# Antibody Fv mutants against a bacterial helix-hairpin-helix motif-containing protein

The target is a bacterial helix-hairpin-helix motif-containing protein.

Target sequence: MIAYQTAYLKAHYPAQFLAALLSCDVDNTDKVVKYINECKQMSIPVLPPDINESHHDFTVINDRIRFGLAAVKNVGGSAWIP

Starting Fv, each chain numbered sequentially: VH: EVQLVQSGAEVKKPGASVKVSCKASGYIFTEYTIYWVRQAPGQGLEWIGEIFPLNDQTNFNEKFKSRATLTVDTSTSTAYLELSSLRSEDTAVYYCARGIPMDYWGQGTLVTVSS VL: DIQMTQSPSSLSASVGDRVTITCKASQNVDIYLAWFQQKPGKAPKGLIYSADRLQSGVPSRFSGSGSGTDFTLTISSLQPEDFATYYCQQSGGESLTFGQGTKVEIK

Every structure and binding outcome here is a computational prediction, not a measurement.

## The contacts around target His12 and Lys40

The first mutant is heavy-chain Glu31→Asp + Gln57→Asn + light-chain Asp30→Tyr. Originally these hydrogen-bond to target His12, hydrogen-bond to the Val60 and Asn62 backbone, and pair with Lys40, respectively. Predicted binding is much weaker, so the start remains the reference. No reliable pose emerges; shorter reach and a lost salt bridge may both contribute.

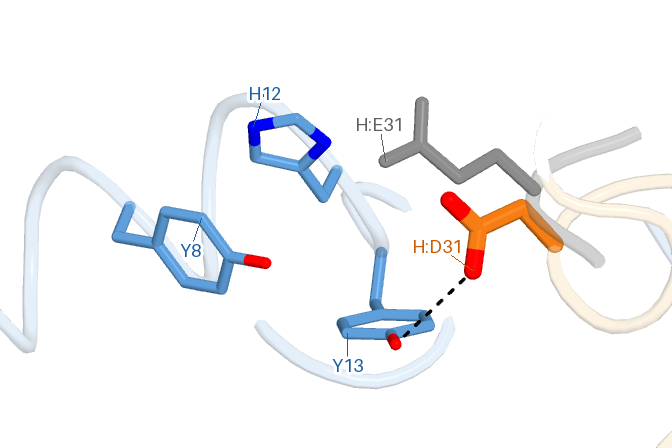
Heavy-chain Glu31→Asp near target His12 and Tyr13, with the old side chain gray, the new orange and the target blue. These views use one predicted model apiece and draw its polar contacts as dashes; the text goes by what most predictions agree on, which may be fewer bonds.

Next is heavy-chain Glu31→Ser + Phe52→Asn + Pro101→Leu + light-chain Tyr32→Phe. Glu31 contacts target His12, Phe52 lies against Tyr13 and Gln16, Pro101 has no steady partner, and Tyr32 covers Ser43 to Pro45, hydrogen-bonding to Ile44's backbone. This mutant greatly outperforms in silico and becomes the reference. Ser31 bonds to target His12's backbone, Phe32 trades its hydrogen bond for packing against Lys40, and Asn52 and Leu101 only graze the target. The fit may be closer, but no mutation is isolated.

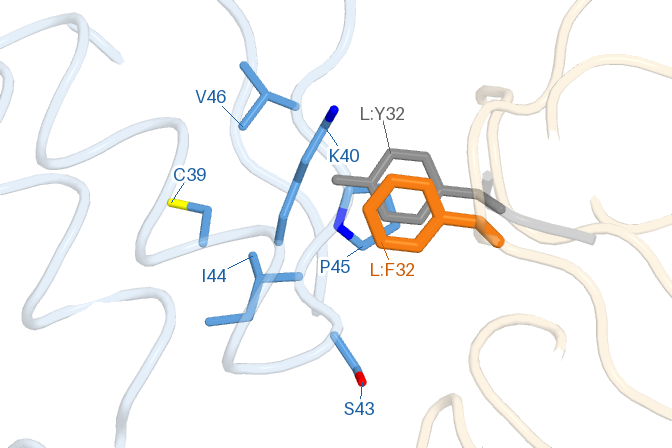
Light-chain Tyr32→Phe beside target Lys40, Ser43, Ile44 and Pro45.

## The target loop around Asp63

Now take heavy-chain Leu54→Val + Ile100→Leu + light-chain Gly92→Ala + Leu96→Ile. Leu54 rests on target Tyr13 and Gln16, and Ile100 on Pro45 and Asp63; the light-chain pair makes only glancing contact. The result is a poorer predicted binder. Val54 seems too short to keep the packing, and Leu100 lacks Ile100's backbone hydrogen bond to target Asp63.

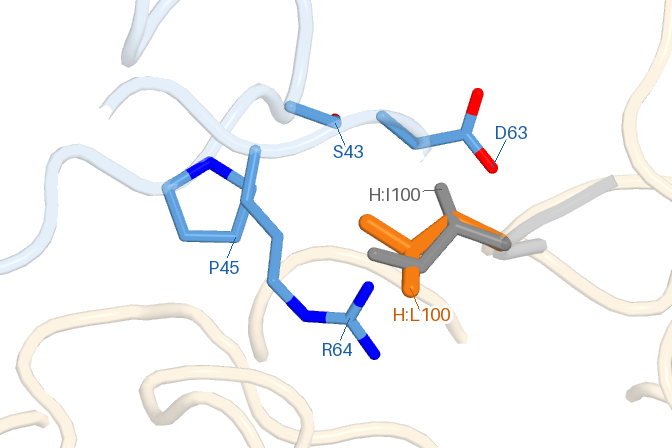
Heavy-chain Ile100→Leu near target Pro45 and Asp63.

Heavy-chain Thr33→Asp + Leu54→Ala + light-chain Gly93→Ser alters a hydrogen-bond partner of target Asp63, the cover over Tyr13, and a residue whose backbone bonds to Arg64. It underperforms badly in silico. No pose is dependable, but Asp33 would plausibly repel target Asp63.

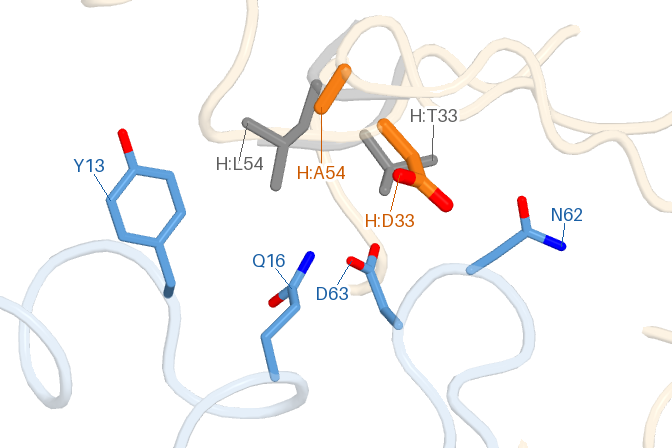
Heavy-chain Thr33→Asp + Leu54→Ala with target Tyr13, Gln16, Asn62 and Asp63.

In heavy-chain Tyr35→Glu + Ile100→Tyr + light-chain Glu94→Gln + Leu96→Tyr, the original heavy-chain residues both contact target Asp63, while Glu94 pairs with Arg66 and Leu96 brushes Arg64. Predicted binding is far weaker. The placement is uncertain; an acid near target Asp63 and crowding by the new rings are possible causes.

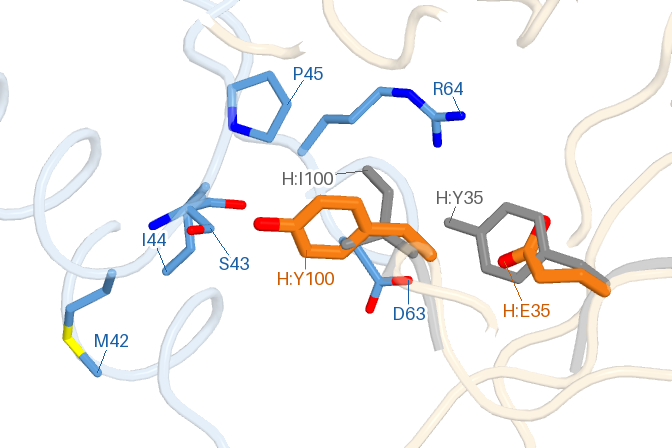
Heavy-chain Ile100→Tyr + Tyr35→Glu overlaid on the reference pose, near target Pro45, Asp63 and Arg64.

Heavy-chain Ser31→Thr + Thr33→Ile + Asn59→Ser replaces residues that bond to target His12's backbone, bond to Asp63, and skim Asn62 and Arg64. This one underperforms in silico. Thr31 and Ile33 still pack but make no hydrogen bonds, suggesting that packing alone is insufficient here.

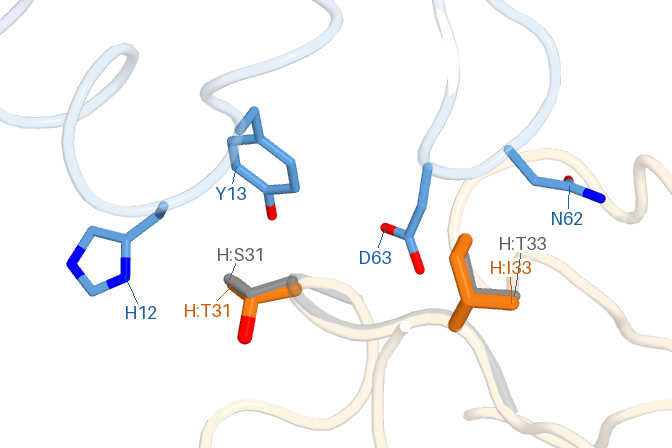
Heavy-chain Ser31→Thr + Thr33→Ile with target His12, Tyr13, Asn62 and Asp63.

Heavy-chain Thr33→Asp + Ile100→Met + light-chain Tyr49→Trp changes two neighbors of target Asp63 and a framework residue grazing Ser43. It is a much poorer predicted binder, without a settled pose. Asp33 again suggests charge repulsion, though it is never tested alone.

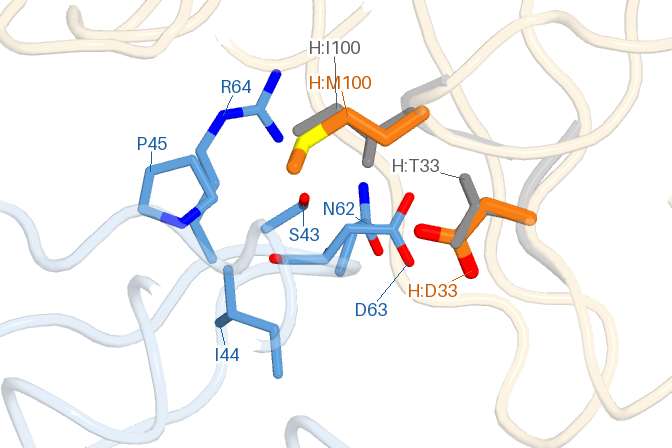
Heavy-chain Ile100→Met + Thr33→Asp overlaid on the reference pose, near target Pro45, Asn62 and Asp63.

## The target surface from Lys40 to Pro45, and its neighbors

Consider heavy-chain Asn59→Leu + light-chain Asp30→Tyr + Phe32→Met. Asn59 is peripheral, Asp30 pairs with target Lys40, and Phe32 spreads over Lys40 and Ser43 to Pro45. Predicted binding is much weaker. The model finds no convincing pose, perhaps because both the salt bridge and the flat ring are gone.

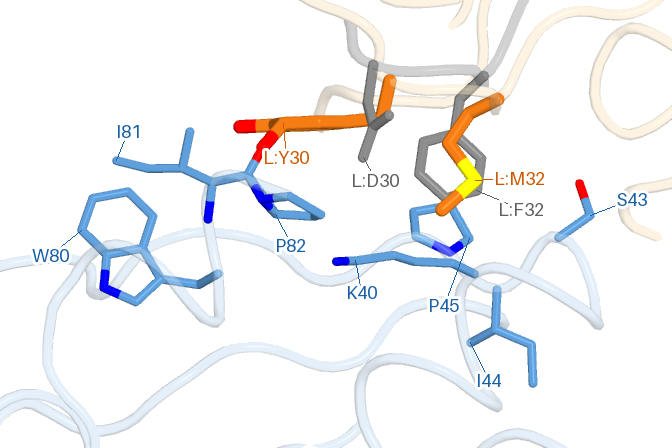
Light-chain Phe32→Met + Asp30→Tyr near target Lys40, Ser43, Pro45 and Pro82.

Another mutant combines heavy-chain Tyr35→Trp + Leu54→Phe + light-chain Ile31→His + Arg53→Lys. The originals contact target Asp63, Tyr13 and Gln16, Lys40, and Gln41's backbone, respectively. In silico it underperforms by a wide margin. Larger rings may not fit, but without a trustworthy pose the cause stays open.

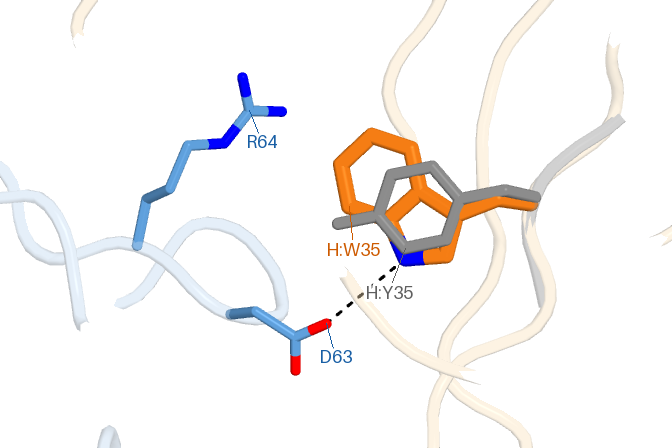
Heavy-chain Tyr35→Trp beside target Asp63 and Arg64.

With heavy-chain Thr30→Leu + Asn59→Ala + Ile100→Arg + light-chain Gly93→Gln, the mutations remove a hydrogen-bond partner of target Tyr13, a faint Asn62 contact, the side chain on Pro45 and Asp63, and the glycine bonded to Arg64. The mutant is a poorer predicted binder. Arg100 reaches the backbone of target Met42 and Ser43, apparently without offsetting the lost Pro45 packing and Tyr13 bond.

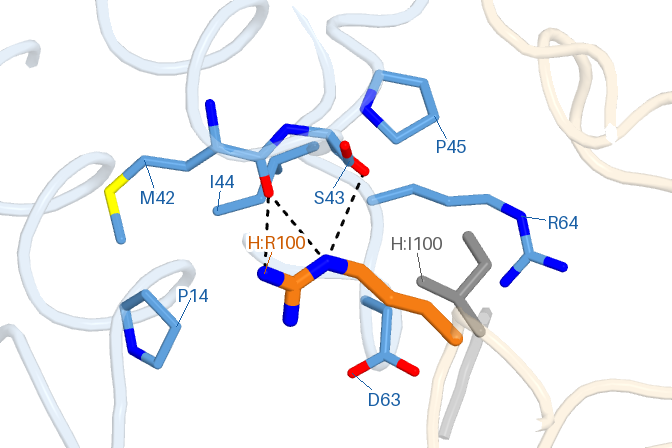
Heavy-chain Ile100→Arg near target Met42, Ser43, Pro45 and Asp63.

## The edge at target His12

Heavy-chain Ser31→Asp + light-chain Tyr49→Asp + Gly93→Asp puts acids in place of residues touching target His12, Ser43 and Arg64. Predicted binding is weaker. Asp31 bonds to target His12 and Asp49 to Ser43, but heavy-chain Ile28 and Thr30 lose their contacts. The added charge may also be costly to desolvate.

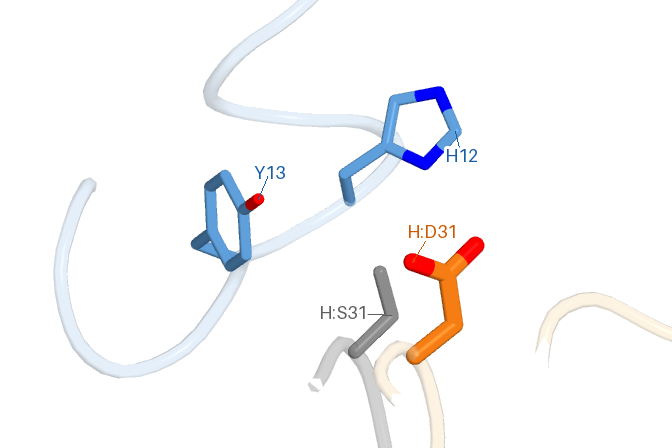
Heavy-chain Ser31→Asp beside target His12 and Tyr13.

In heavy-chain Ile28→Asp + Asn52→Leu, the old isoleucine leans on target His12 and the asparagine skims Gln16 and Asn62. The pair underperforms in silico. Asp28 swaps packing for a hydrogen bond to target His12, while Leu52 gains nothing, so a nonpolar contact at position 28 may be preferable.

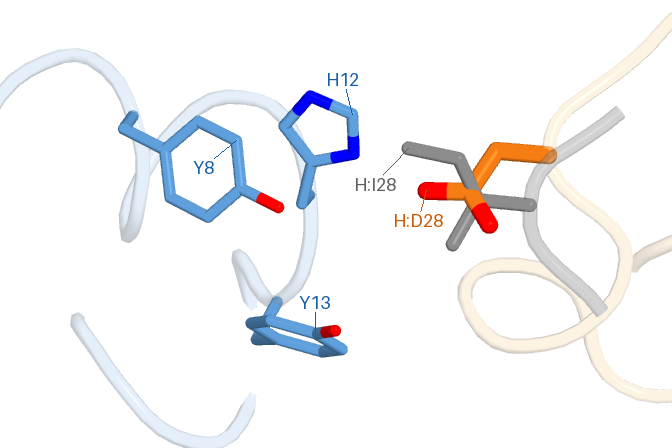
Heavy-chain Ile28→Asp near target Tyr8, His12 and Tyr13.

## The patch around target Leu47 and Ile61

Then comes heavy-chain Asn59→Leu + light-chain Glu94→Leu. Asn59 hardly meets the target; Glu94 touches target Leu47 and pairs with Arg66, but lies near Asp50. Predicted binding is stronger, making this the reference. Leu94 packs against target Leu47 and Ile61 and bonds to Arg64 through its backbone, while Leu59 stays peripheral. Nonpolar contact and relief of repulsion probably outweigh the lost salt bridge. Leu59's presence here also suggests that the light-chain mutations accompanying it earlier caused that setback.

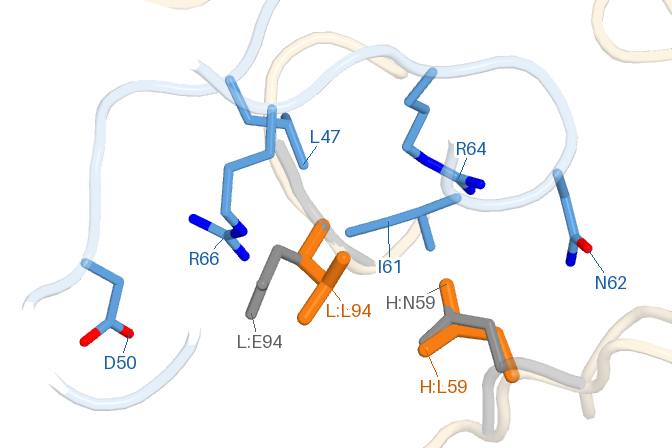
Light-chain Glu94→Leu + heavy-chain Asn59→Leu with target Leu47, Asp50, Ile61, Arg64 and Arg66.

Heavy-chain Ile28→Thr + Gln57→Thr + light-chain Asn28→Ile + Arg53→Ser changes residues contacting target His12, Val60 to Asn62, Pro82 (faintly), and Gln41. It is a poorer predicted binder. Thr57 keeps only target Asn62, Thr28 loosens, and both light-chain replacements lose contact, which points to insufficient reach.

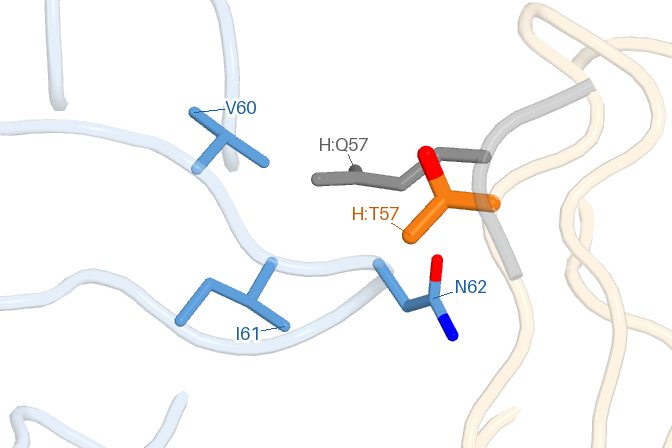
Heavy-chain Gln57→Thr beside target Val60, Ile61 and Asn62.

Heavy-chain Asn52→Phe + Leu59→Asn + light-chain Phe32→Tyr + Leu94→Glu restores starting residues. The outgoing heavy-chain pair grazes target Asn62, Phe32 covers Lys40 to Pro45, and Leu94 meets Leu47 and Ile61. The reversion greatly underperforms in silico. Phe52 and Tyr32 regain their old contacts, but Tyr32 misses target Lys40, Glu94 again approaches Asp50, and heavy-chain Ser31 loses its backbone partner. Ser31 and Leu101, both retained, seem insufficient by themselves.

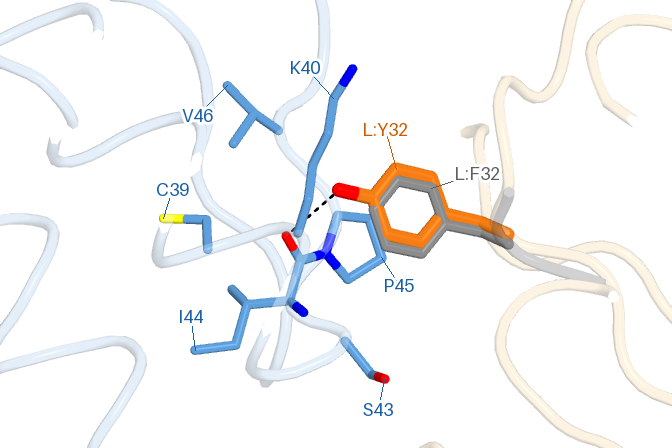
Light-chain Phe32→Tyr near target Lys40, Ser43, Ile44 and Pro45.

Heavy-chain Ile28→Tyr + Leu54→Phe + Leu59→Phe + Gly99→Asp enlarges residues beside target His12, Tyr13, Ile61 and Asp63, respectively. Predicted binding is far weaker. With no credible pose, crowding and repulsion from target Asp63 remain guesses.

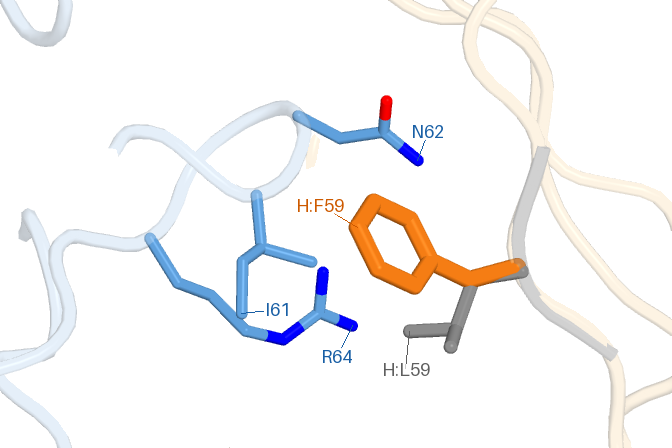
Heavy-chain Leu59→Phe overlaid on the reference pose, near target Ile61, Asn62 and Arg64.

In heavy-chain Gln57→Met + Thr58→Asp + light-chain Ser91→Phe, Gln57 starts out packed on target Ile61 and Asn62 and bonded to the nearby backbone; Thr58 brushes Asn62 and Ser91 brushes Pro45. This mutant outperforms in silico and becomes the reference. Met57 keeps the packing without the hydrogen bonds, Asp58 has no steady partner, and Phe91 settles against target Ser43 and Pro45. That added ring is a plausible, unisolated source of the gain.

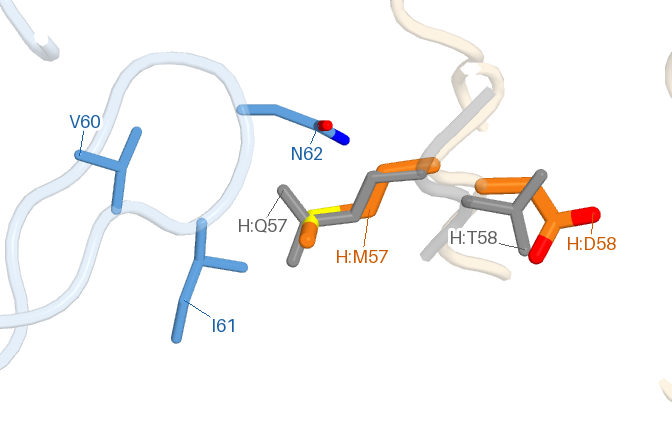
Heavy-chain Gln57→Met + Thr58→Asp beside target Val60, Ile61 and Asn62.

## What this target wants

That mutant is the best overall, a far better predicted binder than the start. It carries heavy-chain Ser31, Asn52, Met57, Asp58, Leu59 and Leu101, plus light-chain Phe32, Phe91 and Leu94.

Final sequence: VH: EVQLVQSGAEVKKPGASVKVSCKASGYIFTSYTIYWVRQAPGQGLEWIGEINPLNDMDLFNEKFKSRATLTVDTSTSTAYLELSSLRSEDTAVYYCARGILMDYWGQGTLVTVSS VL: DIQMTQSPSSLSASVGDRVTITCKASQNVDIFLAWFQQKPGKAPKGLIYSADRLQSGVPSRFSGSGSGTDFTLTISSLQPEDFATYYCQQFGGLSLTFGQGTKVEIK

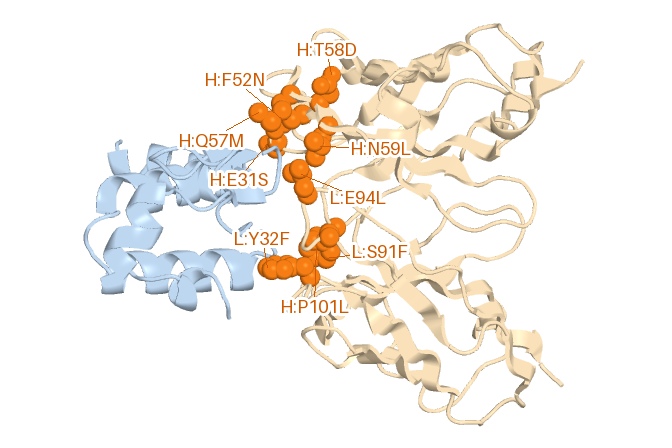
The final complex, with the target pale blue, the binder pale orange and side chains differing from the start as orange spheres.

The predictions favor nonpolar cover over target Pro45, from light-chain Phe32 and Phe91 and heavy-chain Ile100. Target Leu47 and Ile61 suit light-chain Leu94, with heavy-chain Met57 long enough to reach Ile61. Along target His12 and Tyr13, the preferred heavy-chain pattern is aliphatic Ile28 and Leu54 with small, hydrogen-bonding Thr30 and Ser31.

The best models also keep neutral donors, heavy-chain Thr33 and Tyr35, on target Asp63. They pair heavy-chain Glu50 with target Arg64 and light-chain Asp30 with Lys40, and extend light-chain Arg53 to Gln41.

The predictions disfavor acids near target Asp63 or Asp50, shorter side chains at heavy-chain 54 and 57, and larger rings at heavy-chain 35 and 54. Because mutations always come in groups, these preferences are inferences.